The target is a monooxygenase from Actinomycetes.

Target sequence: MLGLTVRWSLADAADGVEDRLATYVAETSHARFTGMAGLRFKIWRMVRGEWFEGCYVFATDEARAEFERTFTEGADTSPGSQIIGSSPILIEACDIVAVAEGWDGFAATPRC

Starting nanobody, numbered sequentially along the chain: EVQLVESGGGLVQAGGSLRLSCVASGITVEKSFLAWYRQPPGNERDWVATIYLDMTFYADSVKGRFTVSRDNAKNTLYLQMNSLEPEDTATYYCWDTENQIWGQGTLVTVSS

Folding the sequences together gives this model.
């Protein structure tokens, strides 16, 4: 399984949490995952007021499993959990059935 | 190379105060996701407090007694510990969440 999904609920989070998460991603998390060995790519996803999610695609099952183990051990104190004020509601390994690249390809998200 | 060096531990009587320091090199504390953990004798490491940008977070057991702060000019993280209890006896560690680096620890002993 090359995929990992981590989701938090935002339903009970303090006002302004979405902007704090965007700042954390732009200033800190994006740099950590950019160029990371064993990772093919990561997407940060959100529906404001509802949930925040990290979606990972790894190069190997071993890379996914090691990341999942390390993340799960520290999940309650992870940056996402502390900024949001609650632990993930989902940490799920999954198969990546396919990835398609459209004509516009992938581009790195600009840093703010 | 990232390094974290703790200091300021010692013996203190219950009800007393102590300030721990963690001097960082290889990172800038101003933009880092930094935490204090503690390991009581014979037990696992427990999270104590975290600082990131203008956000601070505390374990329930230390809220109102401990304050995490930093001095950006000295590249130093602090933990101010007030109203100390014997249960606060532990080796205190500074932790860089993004680089996953521990300091060597500083021992705090709170006597009755």
């Amino acid at each position: 399984m090359l995929g990992l999904t981590v989701r938090w609920s935002l339903a009970d989070a303090a006002d302004g949490v979405e902007d704090r998460l965007a700042t954390y991603v732009a200033e800190t998390s994006h740099a950590r995952f950019t160029g990371m060995a064993g990772l093919r790519f990561k997407i940060w996803r959100m529906v404001r007021g509802e949930w925040f999610e990290g979606c990972y695609v790894f190069a190997t099952d071993e890379a996914r499993a090691e990341f999942e183990r390390t993340f799960t051990e520290g999940a309650d104190t992870s940056p996402g959990s502390q900024i949001i004020g609650s632990s993930p509601i989902l940490i799920e390994a999954c198969d990546i059935v396919a990835v398609a690249e459209g004509w516009d390809g992938f581009a790195a998200t600009p840093r703010c | 190379e990232v390094q974290l060096v703790e200091s300021g531990g010692g013996l203190v009587q219950a009800g007393g105060s102590l300030r721990l320091s963690c001097v960082a090199s290889g990172i800038t504390v101003e933009k880092s996701f930094l935490a204090w953990y503690r390991q009581p004798p014979g037990n696992e490491r427990d999270w104590v407090a975290t600082i990131y940008l203008d956000m601070t977070f505390y374990a329930d057991s230390v809220k109102g007694r401990f304050t995490v702060s930093r001095d950006n000019a000295k590249n130093t993280l602090y933990l101010q510990m007030n109203s100390l209890e014997p249960e606060d006896t532990a080796t205190y560690y500074c932790w860089d969440t993004e680089n996953q680096i521990w300091g060597q620890g500083t021992l705090v002993t709170v006597s009755s």

All structures and effects on binding described here are computed predictions, and none has been tested by experiment.

## Mutant 1

Problem: What happens when the binder's CDR2 receives Y52E/L53F?

Solution: The mutant ranks far lower, and the model cannot place it on the target with confidence. Binder Y52 had rested against target Y24 and T28 and hydrogen bonded to T28, while L53 only grazed target T23. Glutamate removes a ring and puts negative charge near target E27, which may be the trouble, though the two mutations are not separated here. The starting design remains the template, the best design so far.

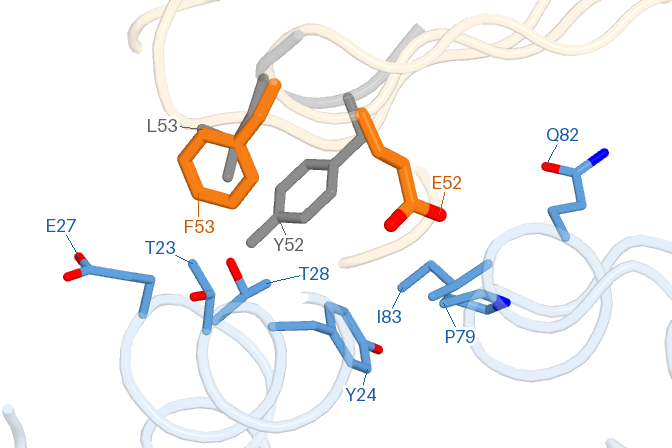
Y52E/L53F laid onto the template's pose near target T23, Y24, E27 and T28, with old side chains in gray, new ones in orange and target residues in blue. These views use one predicted model apiece and draw its polar contacts as dashes; the text goes by what most predictions agree on, which may be fewer bonds.

## Mutant 2

Problem: How does the binder respond to F33D in CDR1?

Solution: Predicted affinity falls sharply, and no reliable binding geometry emerges. The binder's F33 sits among target Y24, P79, Q82 and I83, a largely nonpolar patch. Aspartate is too short to fill that space, and burying its charge would probably be costly. F33 stays.

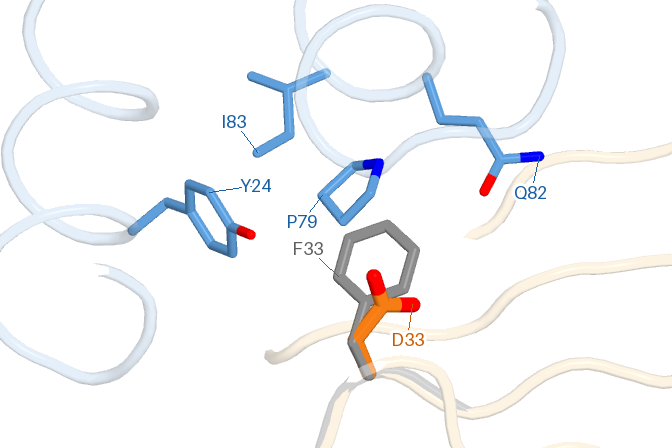
F33D overlaid on the template's pose beside target Y24, P79, Q82 and I83.

## Mutant 3

Problem: What does a larger ring, F57W, do in the binder's CDR2?

Solution: It is expected to help. Like phenylalanine, tryptophan lies against target Q82 and I83, but it also hydrogen bonds to the backbone of Q82. The indole ring offers an NH donor without giving up aromatic surface, which likely explains the gain. This mutant becomes the template.

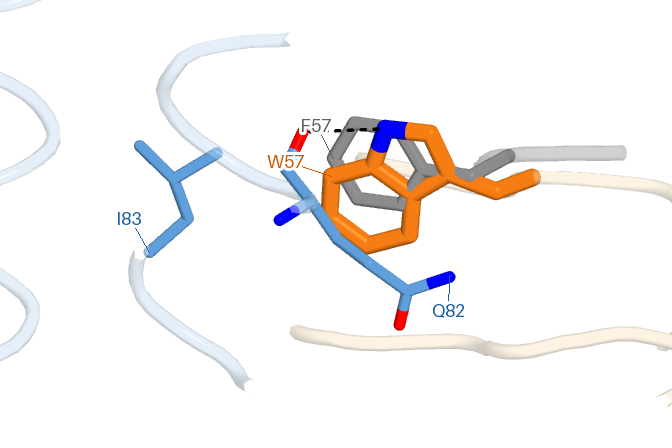
F57W next to target Q82 and I83.

## Mutant 4

Problem: How does the binder fare with T50A in CDR2 and E98T in CDR3?

Solution: T50A/E98T ranks lower and is set aside. Binder T50 had nestled against target Q82 and hydrogen bonded to it, whereas alanine hardly reaches it. Binder E98 had touched target Y24, T28 and R32, with hydrogen bonds to Y24 and R32 and a salt bridge to R32. Threonine keeps only some packing with R32.

Elsewhere, binder K31 loses its salt bridge to target E27, F33 its contact with target Q82, and Y37 its hydrogen bond to target T77. Either mutation could be responsible for the decline.

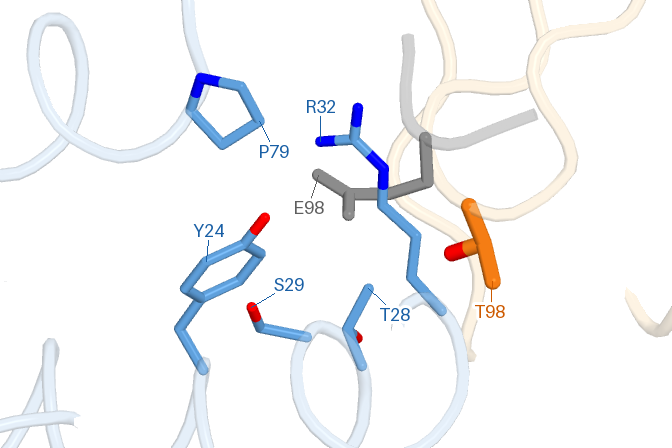
E98T with target Y24, T28, R32 and P79.

## Mutant 5

Problem: What follows from a longer polar side chain at binder position 50, T50Q?

Solution: This is expected to hurt badly. Glutamine still hydrogen bonds to target Q82, but the close packing that threonine made with it is gone. The site seems to favor a compact side chain that does both jobs, although that small difference hardly accounts for so large a drop. The template keeps T50.

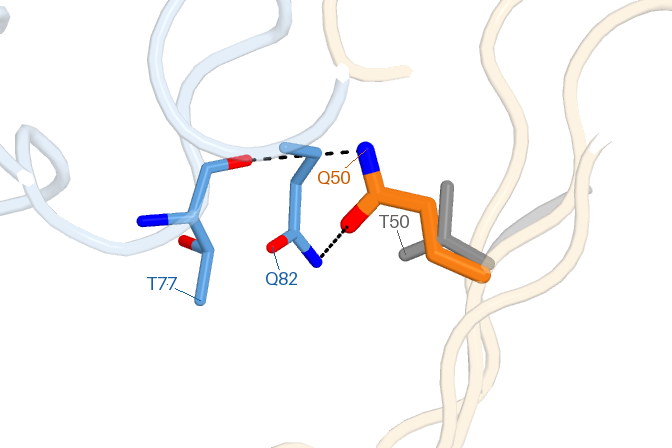
T50Q near target T77 and Q82.

## Mutant 6

Problem: What comes of K31I/L53K, which removes a lysine from the binder's CDR1 and adds one to CDR2?

Solution: Predicted affinity rises. The salt bridge to target E27 passes from binder K31 to the new K53, replacing a leucine that only skimmed target T23. Binder I31 retains the backbone hydrogen bond to target T28, which needs no particular side chain. Position 53 may be a better place from which to reach E27, but the credit belongs to the pair. Both mutations enter the template.

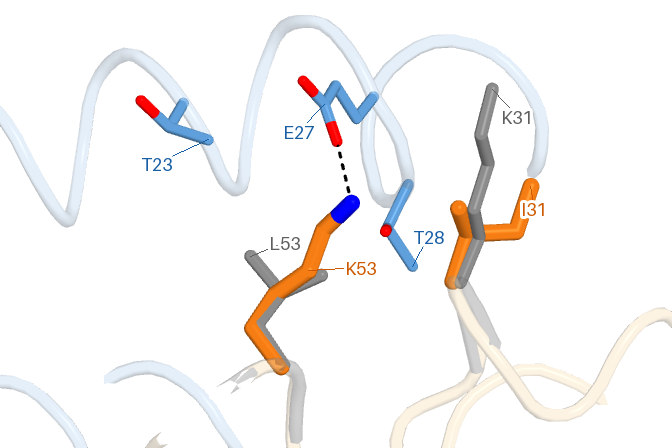
K31I/L53K beside target T23, E27 and T28.

## Mutant 7

Problem: Does V29I in the binder's CDR1 make a difference?

Solution: The ranking is essentially unchanged. Neither valine nor isoleucine makes lasting contact with the target, so the extra methyl group apparently has nothing to act on. The template retains V29.

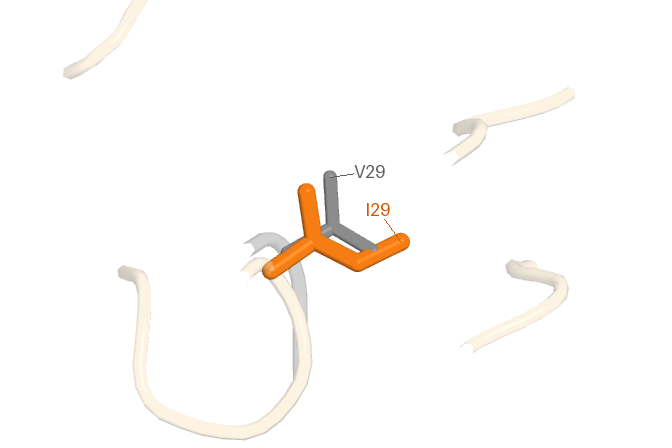
V29I, with no target residue close enough to be drawn.

## Mutant 8

Problem: What if two of the binder's rings are exchanged for other rings, in F33W/Y52H?

Solution: The mutant ranks much lower, and its position on the target becomes uncertain. Tryptophan may crowd the patch around target Y24, P79 and I83 that binder F33 fills. Histidine is shorter than tyrosine and may not reproduce its contacts with target Y24 and T28. The blame cannot be divided, and neither mutation is kept.

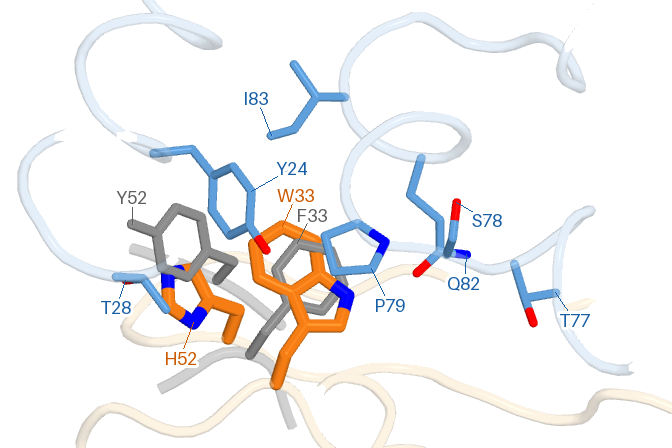
F33W/Y52H with target Y24, T28, P79, Q82 and I83.

## Mutant 9

Problem: What is the effect of adding just a hydroxyl to the binder, with F33Y?

Solution: Predicted affinity falls. Tyrosine gains a hydrogen bond to target Q82 and still touches P79 and Q82, but it loses contact with target Y24 and I83. Accommodating the hydroxyl appears to cost more in nonpolar packing than the new bond returns. The template is unchanged.

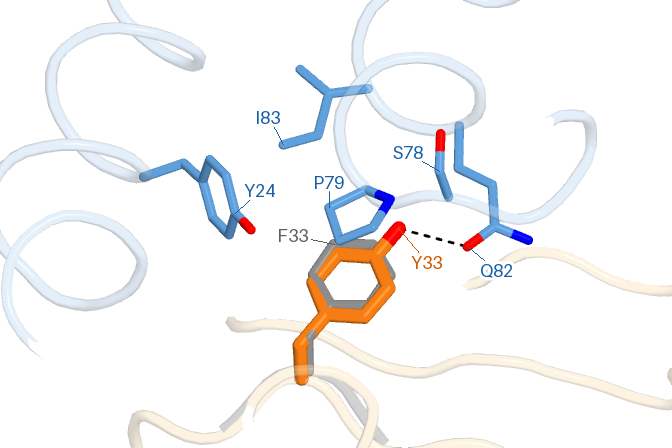
F33Y among target Y24, P79, Q82 and I83.

## Mutant 10

Problem: How does an aliphatic side chain, F33L, perform at the same binder position?

Solution: F33L ranks lower and is dropped. Leucine reaches the same target residues as phenylalanine, Y24, P79, Q82 and I83, but the surrounding contacts rearrange. Binder Y37 switches its hydrogen bond from target T77 to Q82, while W47 leaves target T77 and I31 loses its backbone bond to target T28. Binder M55 and W57 pick up target T23 and R20, respectively. A flat ring may seat the whole binder better than a smaller, branched group does.

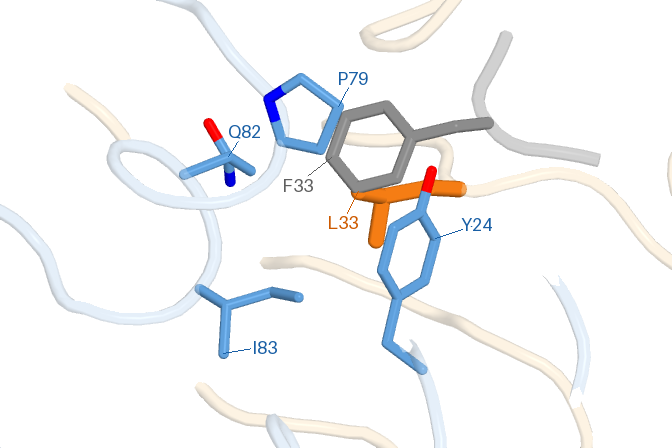
F33L among target Y24, P79, Q82 and I83.

## Mutant 11

Problem: Where does I31V/W57Y leave the binder?

Solution: The pair is expected to hurt. Binder V31 preserves the backbone hydrogen bond to target T28. Binder Y57 still touches target Q82, but it lacks tryptophan's bond to the Q82 backbone and its contact with target I83. That makes position 57 the likelier cause, though W57Y is not tested alone. I31 and W57 remain.

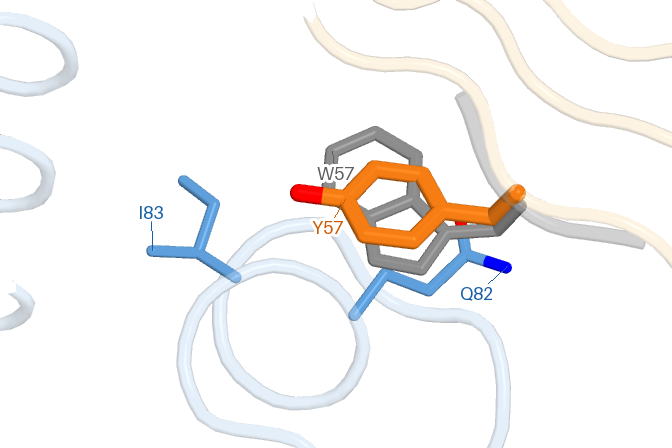
W57Y next to target Q82 and I83.

## Mutant 12

Problem: What does S32H do in the binder's CDR1?

Solution: The mutant ranks higher. Serine had no persistent contact with the target, and histidine only brushes target T28. Meanwhile, binder F33 loses contact with target Q82, and binder E98 no longer touches or hydrogen bonds to target Y24. These contacts do not explain the gain. S32H is carried into the template.

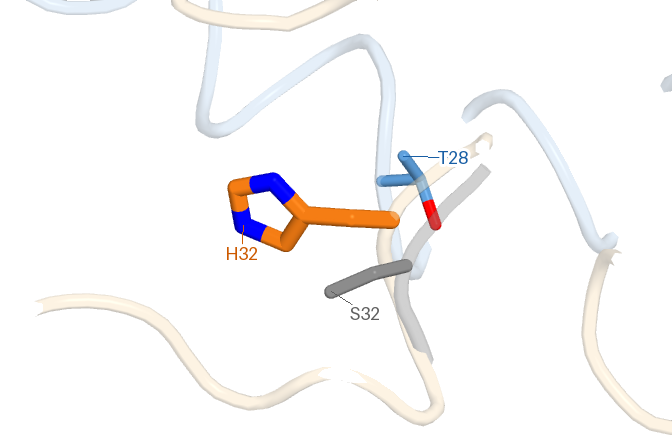
S32H near target T28.

## Mutant 13

Problem: How does the binder take F33M/W57Y?

Solution: Predicted affinity falls steeply, and the binder shifts on the target. Binder M33 touches target Y24, P79, Q82 and I83. Binder Y57 lies against target R20 and I83, giving up Q82 and the backbone hydrogen bond.

In the shifted position, binder Y37 touches target T77, W95 bonds to that residue's backbone, and W47 moves from target T77 to Q82. Binder I31 and E98 both lose their hold on target T28. The new contacts seem a poor substitute for the original fit, and both mutations are discarded.

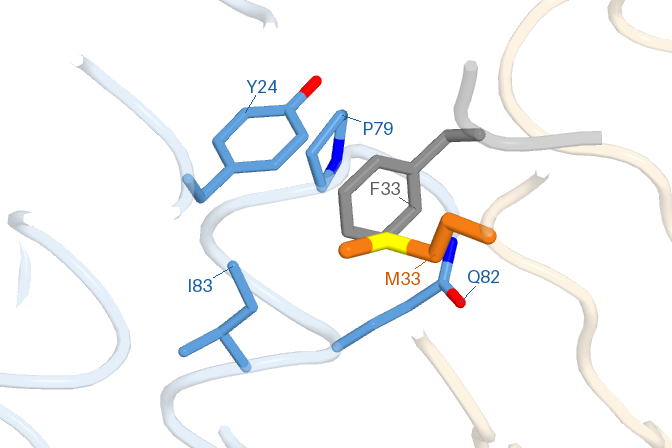
F33M among target Y24, P79, Q82 and I83.

## Mutant 14

Problem: What happens when the binder's methionine mutation has a different partner, in F33M/Y52R?

Solution: This mutant ranks far below the template, with no dependable placement on the target. Binder F33 and Y52 both lean on target Y24, so replacing both rings with flexible chains plausibly removes the core of the interface. The template stands.

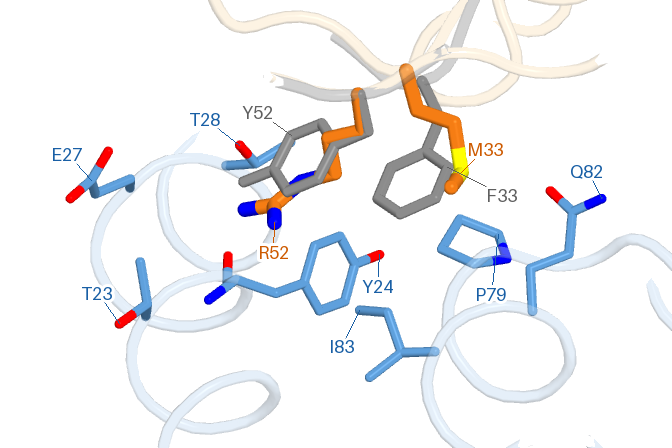
F33M/Y52R laid onto the template's pose near target Y24, E27, T28, P79 and I83.

## Mutant 15

Problem: What does Y52R do to the binder on its own?

Solution: It is expected to hurt a great deal. Arginine keeps the contact with target Y24 and the hydrogen bond to target T28, and adds a salt bridge to target E27. Binder E98 also regains its bond to target Y24. However, position 52 no longer packs against target T28, and binder W57 loses target I83. The extra polar bonds apparently cannot replace the fit of the tyrosine ring, so Y52 stays.

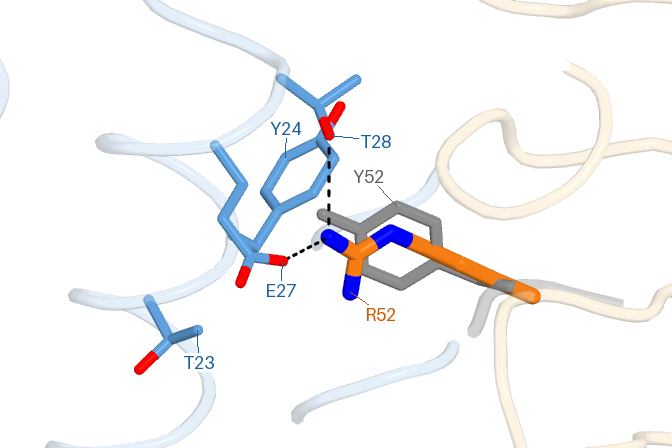
Y52R beside target T23, Y24, E27 and T28.

## Mutant 16

Problem: How do smaller side chains in the binder's CDR2, Y52N/K53G, compare?

Solution: Predicted affinity falls a long way, and the model settles on no trustworthy complex. Asparagine lacks the ring that met target Y24 and T28. Glycine cannot supply binder K53's contact with target T23 or its salt bridge to target E27, and may also loosen the loop. Either loss could matter, and neither mutation goes forward.

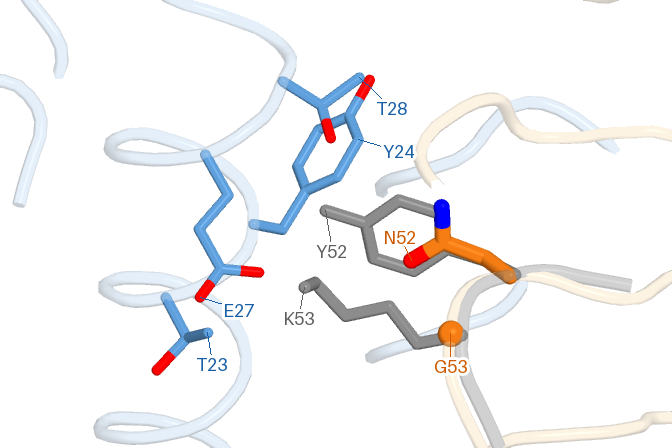
Y52N/K53G overlaid on the template's pose near target T23, Y24, E27 and T28.

## Mutant 17

Problem: What is the result of L34T in the binder's CDR1?

Solution: It ranks about level with the template, which keeps L34. Although this position follows F33 in the binder's chain, neither leucine nor threonine engages the target consistently, which fits the neutral result.

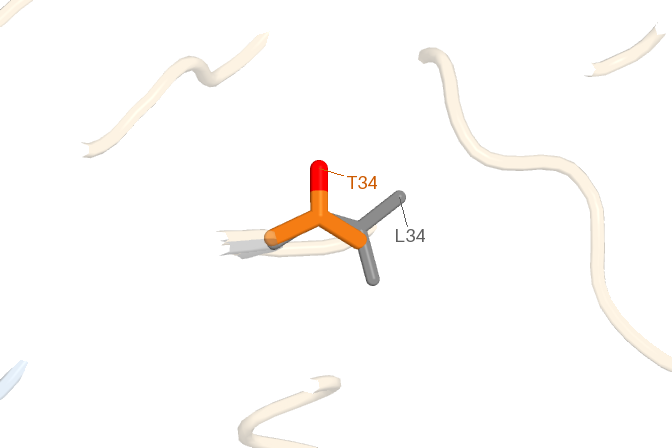
L34T, with no target residue near enough to show.

## Mutant 18

Problem: What about a neutral amide at binder position 52, Y52Q?

Solution: The mutant ranks far lower and is not adopted. Glutamine makes only glancing contact with target T28, losing the hydrogen bond to it and the packing with target Y24. Binder W57 again loses target I83, as it did with Y52R. This suggests that tyrosine also helps position the rest of CDR2.

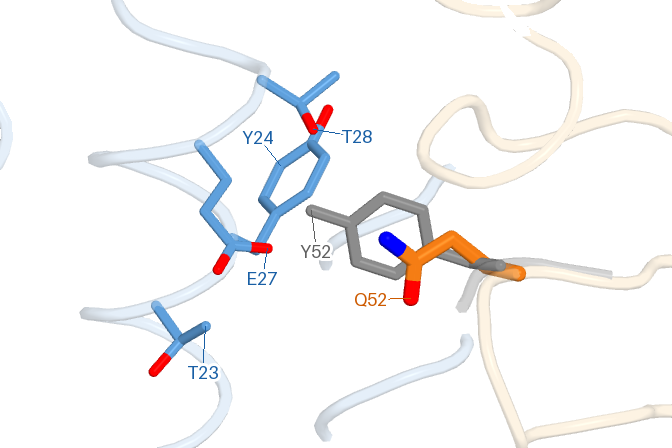
Y52Q beside target T23, Y24, E27 and T28.

## What this target wants from a binder

The best design is mutant 12, which carries K31I/S32H/L53K/F57W. It ranks far higher than the starting nanobody, and its interface is modeled with confidence.

Final sequence: EVQLVESGGGLVQAGGSLRLSCVASGITVEIHFLAWYRQPPGNERDWVATIYKDMTWYADSVKGRFTVSRDNAKNTLYLQMNSLEPEDTATYYCWDTENQIWGQGTLVTVSS

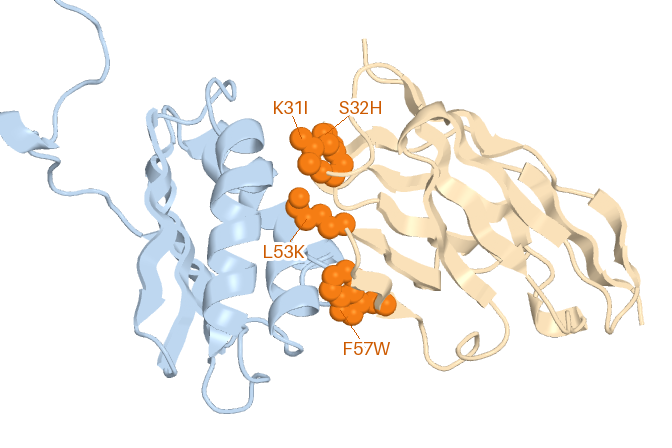
The final complex, with the target in pale blue, the binder in pale orange and the mutated side chains as orange spheres.

The predictions favor an aromatic core against the target's helices: phenylalanine at binder position 33 for target Y24, P79 and I83, and tyrosine at 52 for target Y24 and T28. Every mutant that alters either position ranks lower.

Around this core, they favor tryptophan at 57, covering target Q82 and I83 and bonding to the Q82 backbone, and a compact threonine at 50, touching and bonding to Q82. Lysine at 53, introduced together with isoleucine at 31, pairs with target E27. Histidine at 32 is favored for unclear reasons.

Other binder residues complete the modeled interface: Y37 and W47 at the target's T77 loop, M55 at target R20, T97 at target P79, and E98 at target T28 and R32. The mutations tried at binder positions 29 and 34 matter little.

The predictions argue against putting charge at 33, lengthening the side chain at 50, or trading the fit of a ring for an extra hydrogen bond or salt bridge.